Scientist: An arginine stands out amid the methionine-rich helices of our target, charged multivesicular body protein 2a. The binder is a 66-residue miniprotein.

Target sequence: MDFLFGARKTPAERIKEYNRQIKRSVRELERERMGLERQEKKLMSDIKKAAKDGQIDSAKIMAKDLVRTRGYIKKMYKMKSHMEAVSLRLQTMQSSAQMAQCMKGVTKVMGRMNKKMNLPQISKIMQEFEKQNEMMGAAAMTCTMQPLEGQSMRDTHK

Starting binder: EESFVEIFEKILKRRFSRNKVNPSDARFLLSKAKSLLEESEGIPSERVRRIIRRFLRIIEKIMEAQ

In silico complex, binder last:
Amino acid sequence: MDFLFGARKTPAERIKEYNRQIKRSVRELERERMGLERQEKKLMSDIKKAAKDGQIDSAKIMAKDLVRTRGYIKKMYKMKSHMEAVSLRLQTMQSSAQMAQCMKGVTKVMGRMNKKMNLPQISKIMQEFEKQNEMMGAAAMTCTMQPLEGQSMRDTHK
Amino acid sequence: EESFVEIFEKILKRRFSRNKVNPSDARFLLSKAKSLLEESEGIPSERVRRIIRRFLRIIEKIMEAQ
């Protein structure tokens, strides 16, 4: 059963898949960070032991390694934050893609009506509405009109 | 000689001009890709670099998505 719906994935479904891949990358990055944190804890213990044993030169070398390891850990948290910011933005892009599909349906219906009623300003109004939705991110908007995408009428508009 | 960041930014901008992702989303994704590359600089782990490269390929695919 290769296609449960018998159709290609929509843009919104593709973005959702990419978001899942990003979340996997975040988990992998977290595992690498945890490895560095284990190394940090081991260095701290080894430094205490070396200092207690009077091995000052060895403790100094390990302290430099500890500072570097802590720097890497800090960078790993920043990289995670960037990846998570993208993941959150993709959720907004999913909503915008759904809104764009709704607007295509409305524009198509309005175009048919305009051709019949000769209302030449409707497409300008709809284009302006689409621009405002893109600028605002449109994440909070809910389109109440069902997309015409579910209809097999694409060929009639060329 | 251009850095990988600069080359990647050019690729993203070209794909944006093909009208697949709105300008605000494209600027955001490019900004985060640049920040990620800058933060990854100097980390000696090849596993981390592979994770970052895979993430950037996902960004590229998003810029191509319809």

Colleague: That is target R89, which meets the binder's second helix. All structures and outcomes here are computed predictions, not measurements.

Scientist: What does F28L+L29H+E39K+V48N do to the binder?

Colleague: It ranks far worse, with no reliable pose. Binder L29 lay against target V86, and V48 against target E32 and M76, so polar replacements may spoil hydrophobic packing.

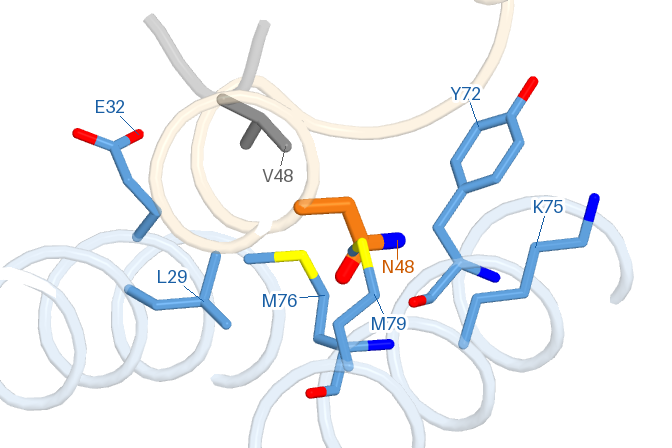
V48N overlaid on the earlier pose near target E32 and M76, with the old side chain gray, the new orange and target residues blue. In every panel, a dashed line is a polar contact in that particular model; the discussion ignores those that don't recur across predictions.

Scientist: And L36I+I43M?

Colleague: Predicted binding is stronger, making this the best design so far. In a shifted pose, binder I36 keeps target M79 and trades M83 for H82. Loop residue 43 moves from target K75 and M79 to Y72 and M76, perhaps helped by methionine's flexibility.

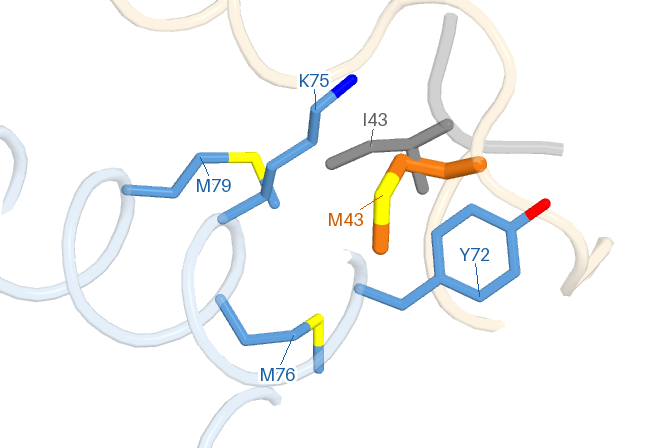
I43M beside target Y72, K75, M76 and M79.

Scientist: Building on that, I11V+R15Y+R47K+R54M?

Colleague: The calculation strongly disfavors it, and the pose is uncertain. Binder R47 and R54 formed salt bridges with target E32 and E28. Lysine retains the charge but methionine cannot, a plausible cost. The first-helix positions had little contact to lose.

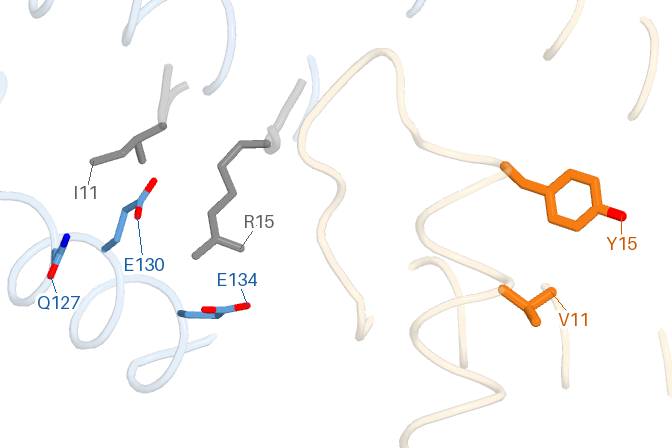
I11V and R15Y overlaid on the earlier pose near target Q127, E130 and E134.

Scientist: How about E9R+E41R+I58F+Q66E?

Colleague: It ranks worse. Binder R41 gains a backbone hydrogen bond to target K75, but position 9 loses target T107. On the third helix, F58 keeps target Q21 while losing Y18 and I22; the ring may be too bulky.

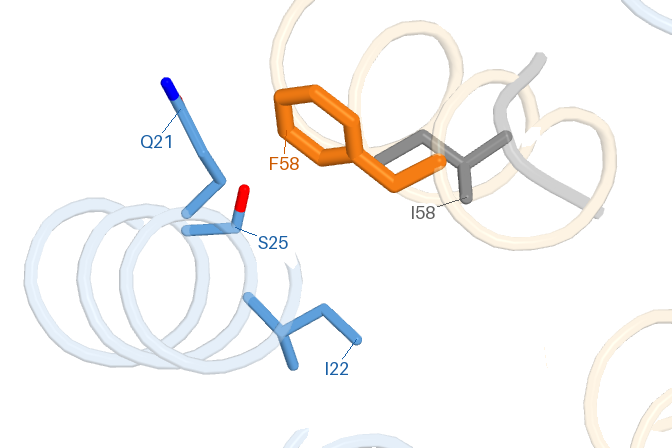
I58F near target Q21, I22 and S25, with the old binder overlaid on the new pose.

Scientist: What of S24L+E39R+R54F+F55H?

Colleague: It is expected to hurt badly, and no dependable pose emerges. Binder S24 hydrogen-bonded to target R89, R54 paired with target E28, and F55 sat against target I22, M83 and V86. Each replacement seems less suited to those partners.

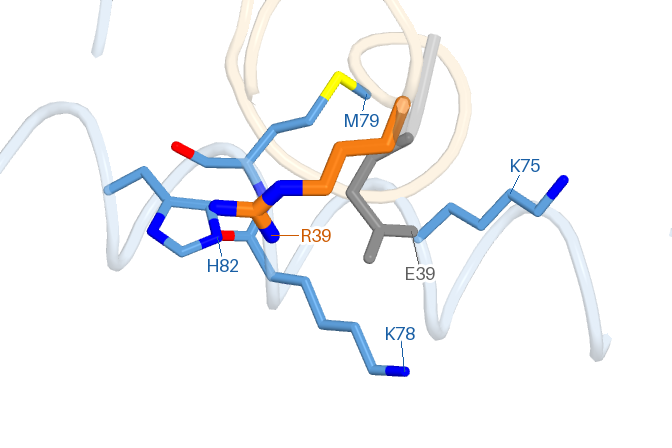
E39R overlaid on the earlier pose near target K75, K78, M79 and H82.

Scientist: Suppose we take D25N+L29M+E39L+I58T?

Colleague: This candidate is favored and becomes the best design so far. Binder N25 replaces the salt bridge to target R89 with a hydrogen bond, and M29 reaches beyond target V86 to R89 and L90. L39 adds target K75 to K78 and M79, plausibly nestling against the lysines' hydrocarbon stems. T58 hydrogen-bonds to target Q21 while retaining Y18 and I22. No change can claim the gain alone.

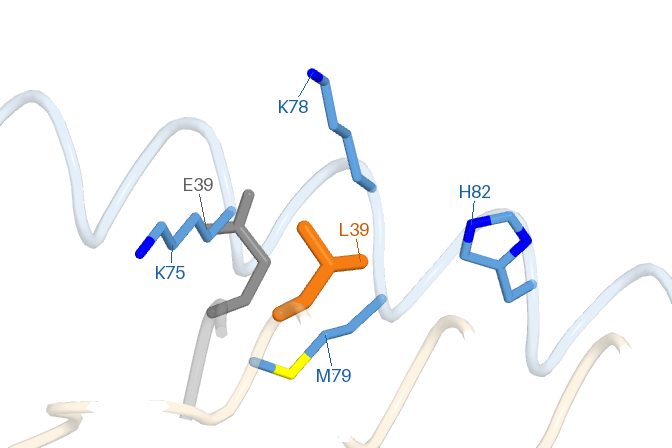
E39L near target K75, K78 and M79, with the old binder overlaid on the new pose.

Scientist: From there, L39V+F55L?

Colleague: Predicted binding is much weaker, without a trustworthy pose. Both side chains shrink, which could leave gaps against target M79 and M83.

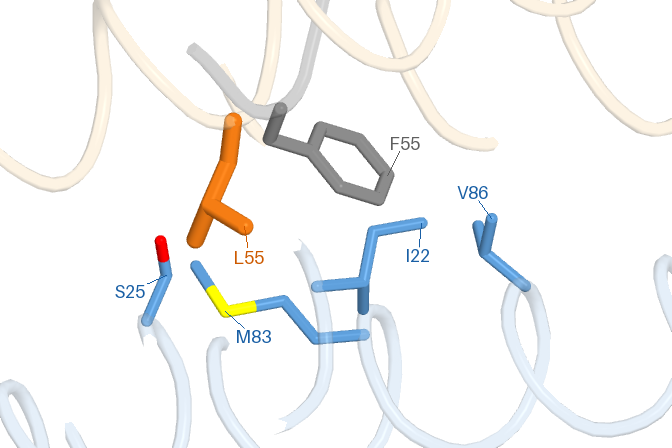
F55L beside target I22, S25, M83 and V86.

Scientist: Where does S45K+L56V+I62T land?

Colleague: It ranks far worse, although binder K45 gains a salt bridge to target E32. V56 loses target N114 and only grazes M110. T62 still meets target Y18 and L90, but its hydroxyl may suit them poorly.

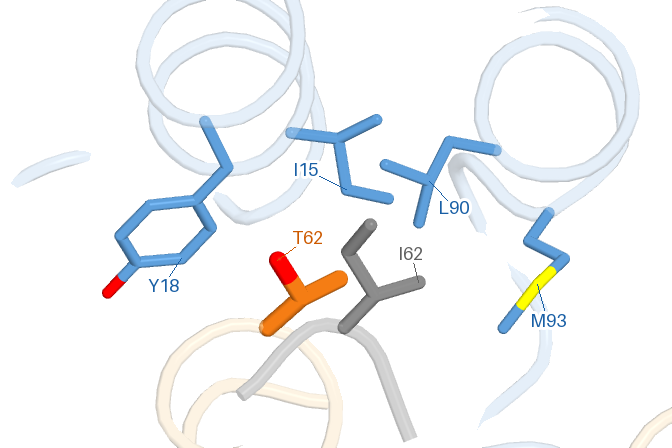
I62T beside target I15, Y18, L90 and M93.

Scientist: And A26Y+E38A+S40P?

Colleague: It is heavily disfavored, and its placement is unclear. Binder A26 rested against target M103, where tyrosine might not fit, and proline could distort the end of the second helix.

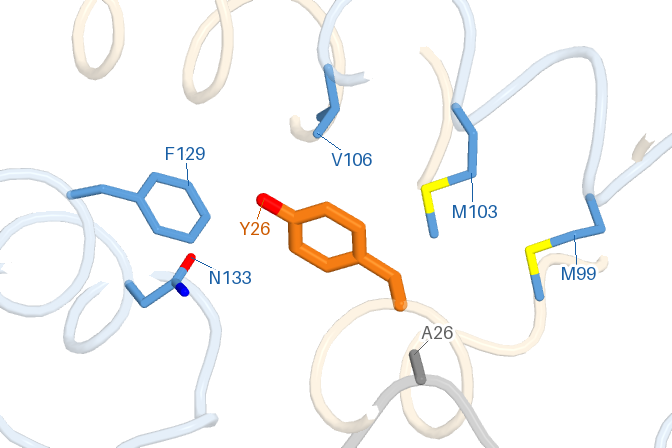
A26Y near target M99, M103 and V106.

Scientist: What happens with N25I+S35Q+T58I?

Colleague: It is expected to hurt. Binder Q35 gains a hydrogen bond to target H82, but positions 25 and 58 lose theirs to target R89 and Q21. Those polar partners may be left unsatisfied by isoleucine.

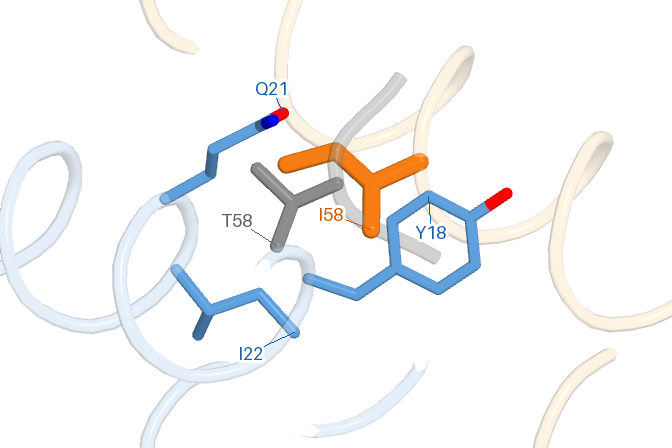
T58I near target Y18, Q21 and I22, with the old binder overlaid on the new pose.

Scientist: How does F4P+F8Y+R53I+Q66M fare?

Colleague: It ranks about the same and is not kept. Binder position 4 gives up target M113, I122 and M126, and position 8 keeps target M126 among changed neighbours. I53 finds target M145, and M66 target M93, so gains may offset losses.

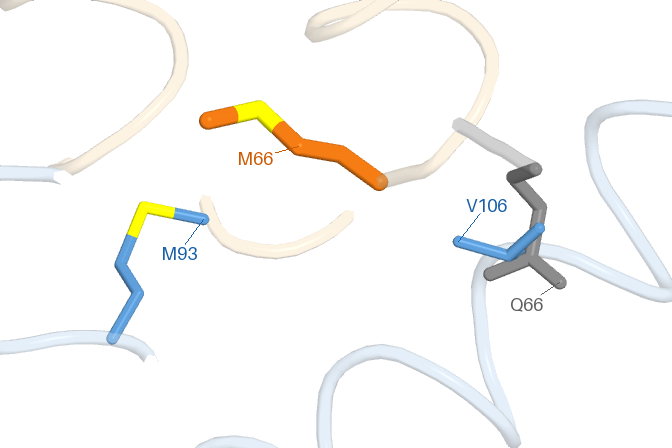
Q66M near target M93 and V106, with the old binder overlaid on the new pose.

Scientist: What about S35G+S40L+S45H?

Colleague: It is expected to help and is now the best design so far. Binder S40 and S45 hardly reached the target. L40 now lies against target M79 and L119, and H45 against target L36 and Y72, while G35 eases away from target H82. Filling unused space probably contributes, though the pose also shifts.

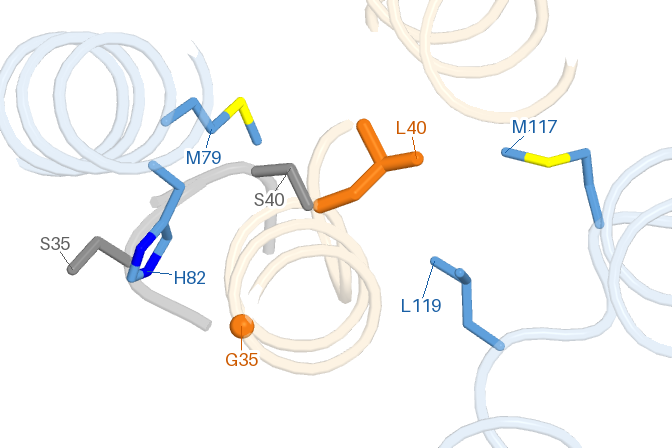
S40L and S35G near target M79, H82, M117 and L119.

Scientist: On that background, V5N+M29Y+G35Y+P44Y?

Colleague: It ranks far worse, with no convincing pose. Binder M29 fitted against target V86, R89 and L90, and P44 against target Y72. Tyrosines may crowd these spots.

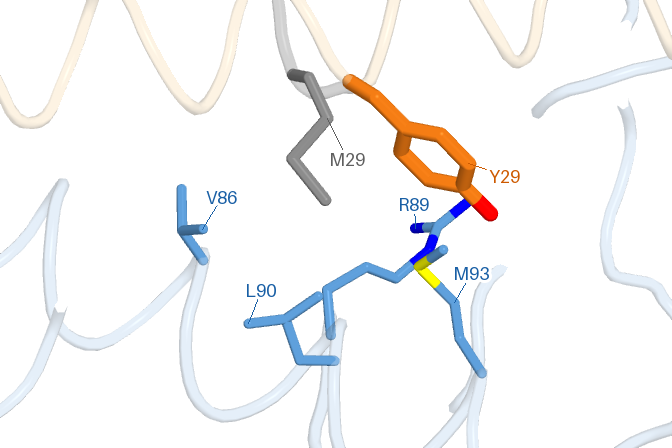
M29Y overlaid on the earlier pose near target V86, R89, L90 and M93.

Scientist: And N22Y+F55L?

Colleague: Predicted binding is much weaker. Binder Y22 picks up target M103, but L55 loses target V86 while keeping I22 and M83. Both candidates with F55L fall sharply, suggesting leucine underfills this site, although neither isolates it.

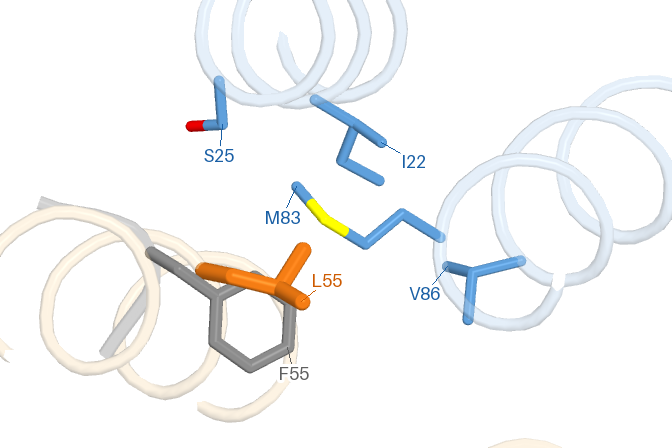
F55L near target I22, M83 and V86.

Scientist: What does L12I+G42W+F55W+Q66F give?

Colleague: The calculation strongly disfavors it. Binder W42 meets target K75, but W55 and F66 make no consistent contact, and binder N25 and M29 lose target M93 and V86. Tryptophan may be too large for phenylalanine's site.

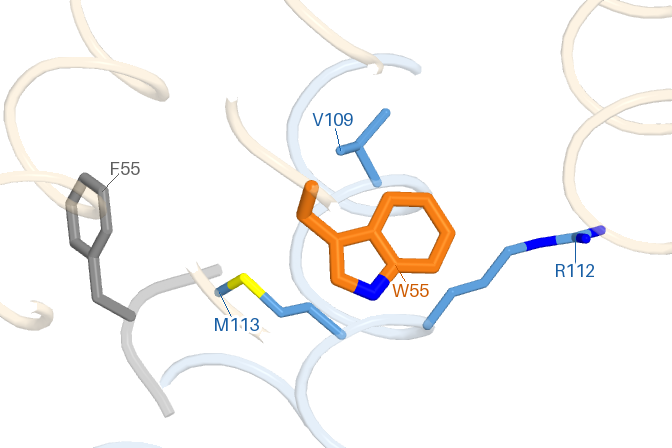
F55W near target V109, R112 and M113, with the old binder overlaid on the new pose.

Scientist: How about F4Y+F28Y+I36M+E64D?

Colleague: It ranks worse. Binder Y4 moves from target I125 to L119 and I122, Y28 keeps target A85 and R89, and M36 trades target H82 for M83. Binder K32 also loses H82, but the contacts offer no clear explanation.

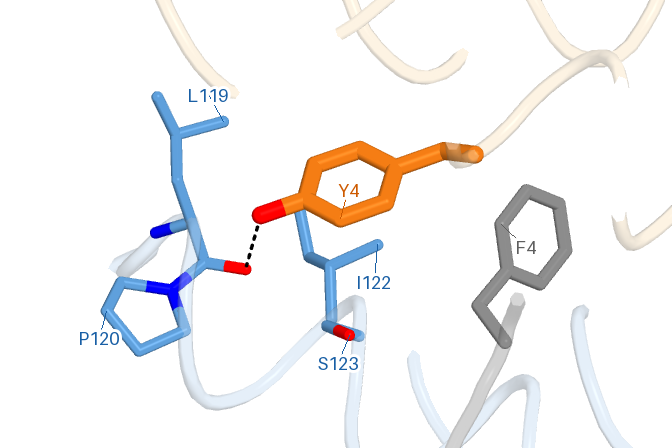
F4Y near target L119 and I122, with the old binder overlaid on the new pose.

Scientist: And E9N+L56F+A65D?

Colleague: Predicted binding is essentially unchanged, so it is not adopted. Binder D65 gains a salt bridge to target R14 and a hydrogen bond to Y18, and F56 swaps target N114 for V106 and M110. Meanwhile, binder N9 loses target Q132 and I62 loses target L90, perhaps cancelling the gains.

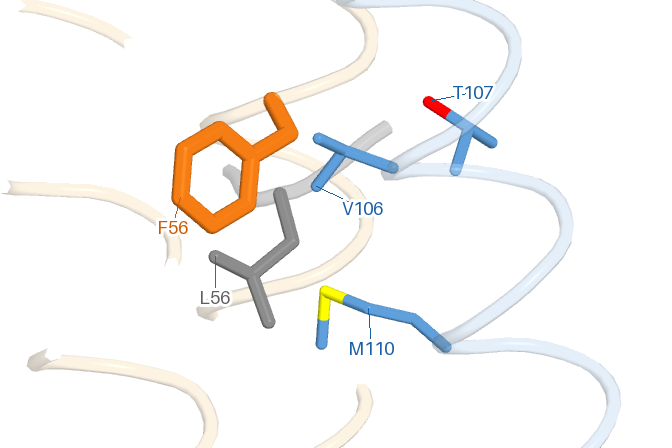
L56F near target V106, T107 and M110, with the old binder overlaid on the new pose.

Scientist: Which design comes out best overall?

Colleague: The one carrying D25N+L29M+S35G+L36I+E39L+S40L+I43M+S45H+I58T. It ranks far better than the start, with a confidently predicted interface.

Final binder: EESFVEIFEKILKRRFSRNKVNPSNARFMLSKAKGILELLEGMPHERVRRIIRRFLRTIEKIMEAQ

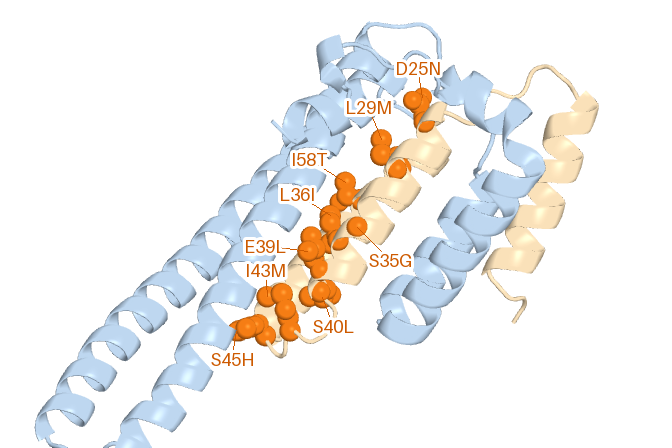
The final complex, with the target pale blue, the binder pale orange and changed side chains as orange spheres.

Scientist: So what does this target want from a binder?

Colleague: The predictions favor well-fitted hydrophobic side chains on the binder's second and third helices: F55 against target I22, M83 and V86, M29 against target V86 and L90, I62 against target Y18 and L90, and I36, L39 and L40 around target M79. In the connecting loop, M43 and H45 cover target Y72.

They also favor matching polar partners: binder N25 for target R89, T58 for target Q21, and R47 and R54 for target E32 and E28.

The calculation disfavors candidates that replace F55, remove those polar pairings, put rings at binder positions 26, 29 or 58, or place proline at 40. Because changes come in groups, these are inferences about individual positions, and an added salt bridge does not guarantee stronger predicted binding.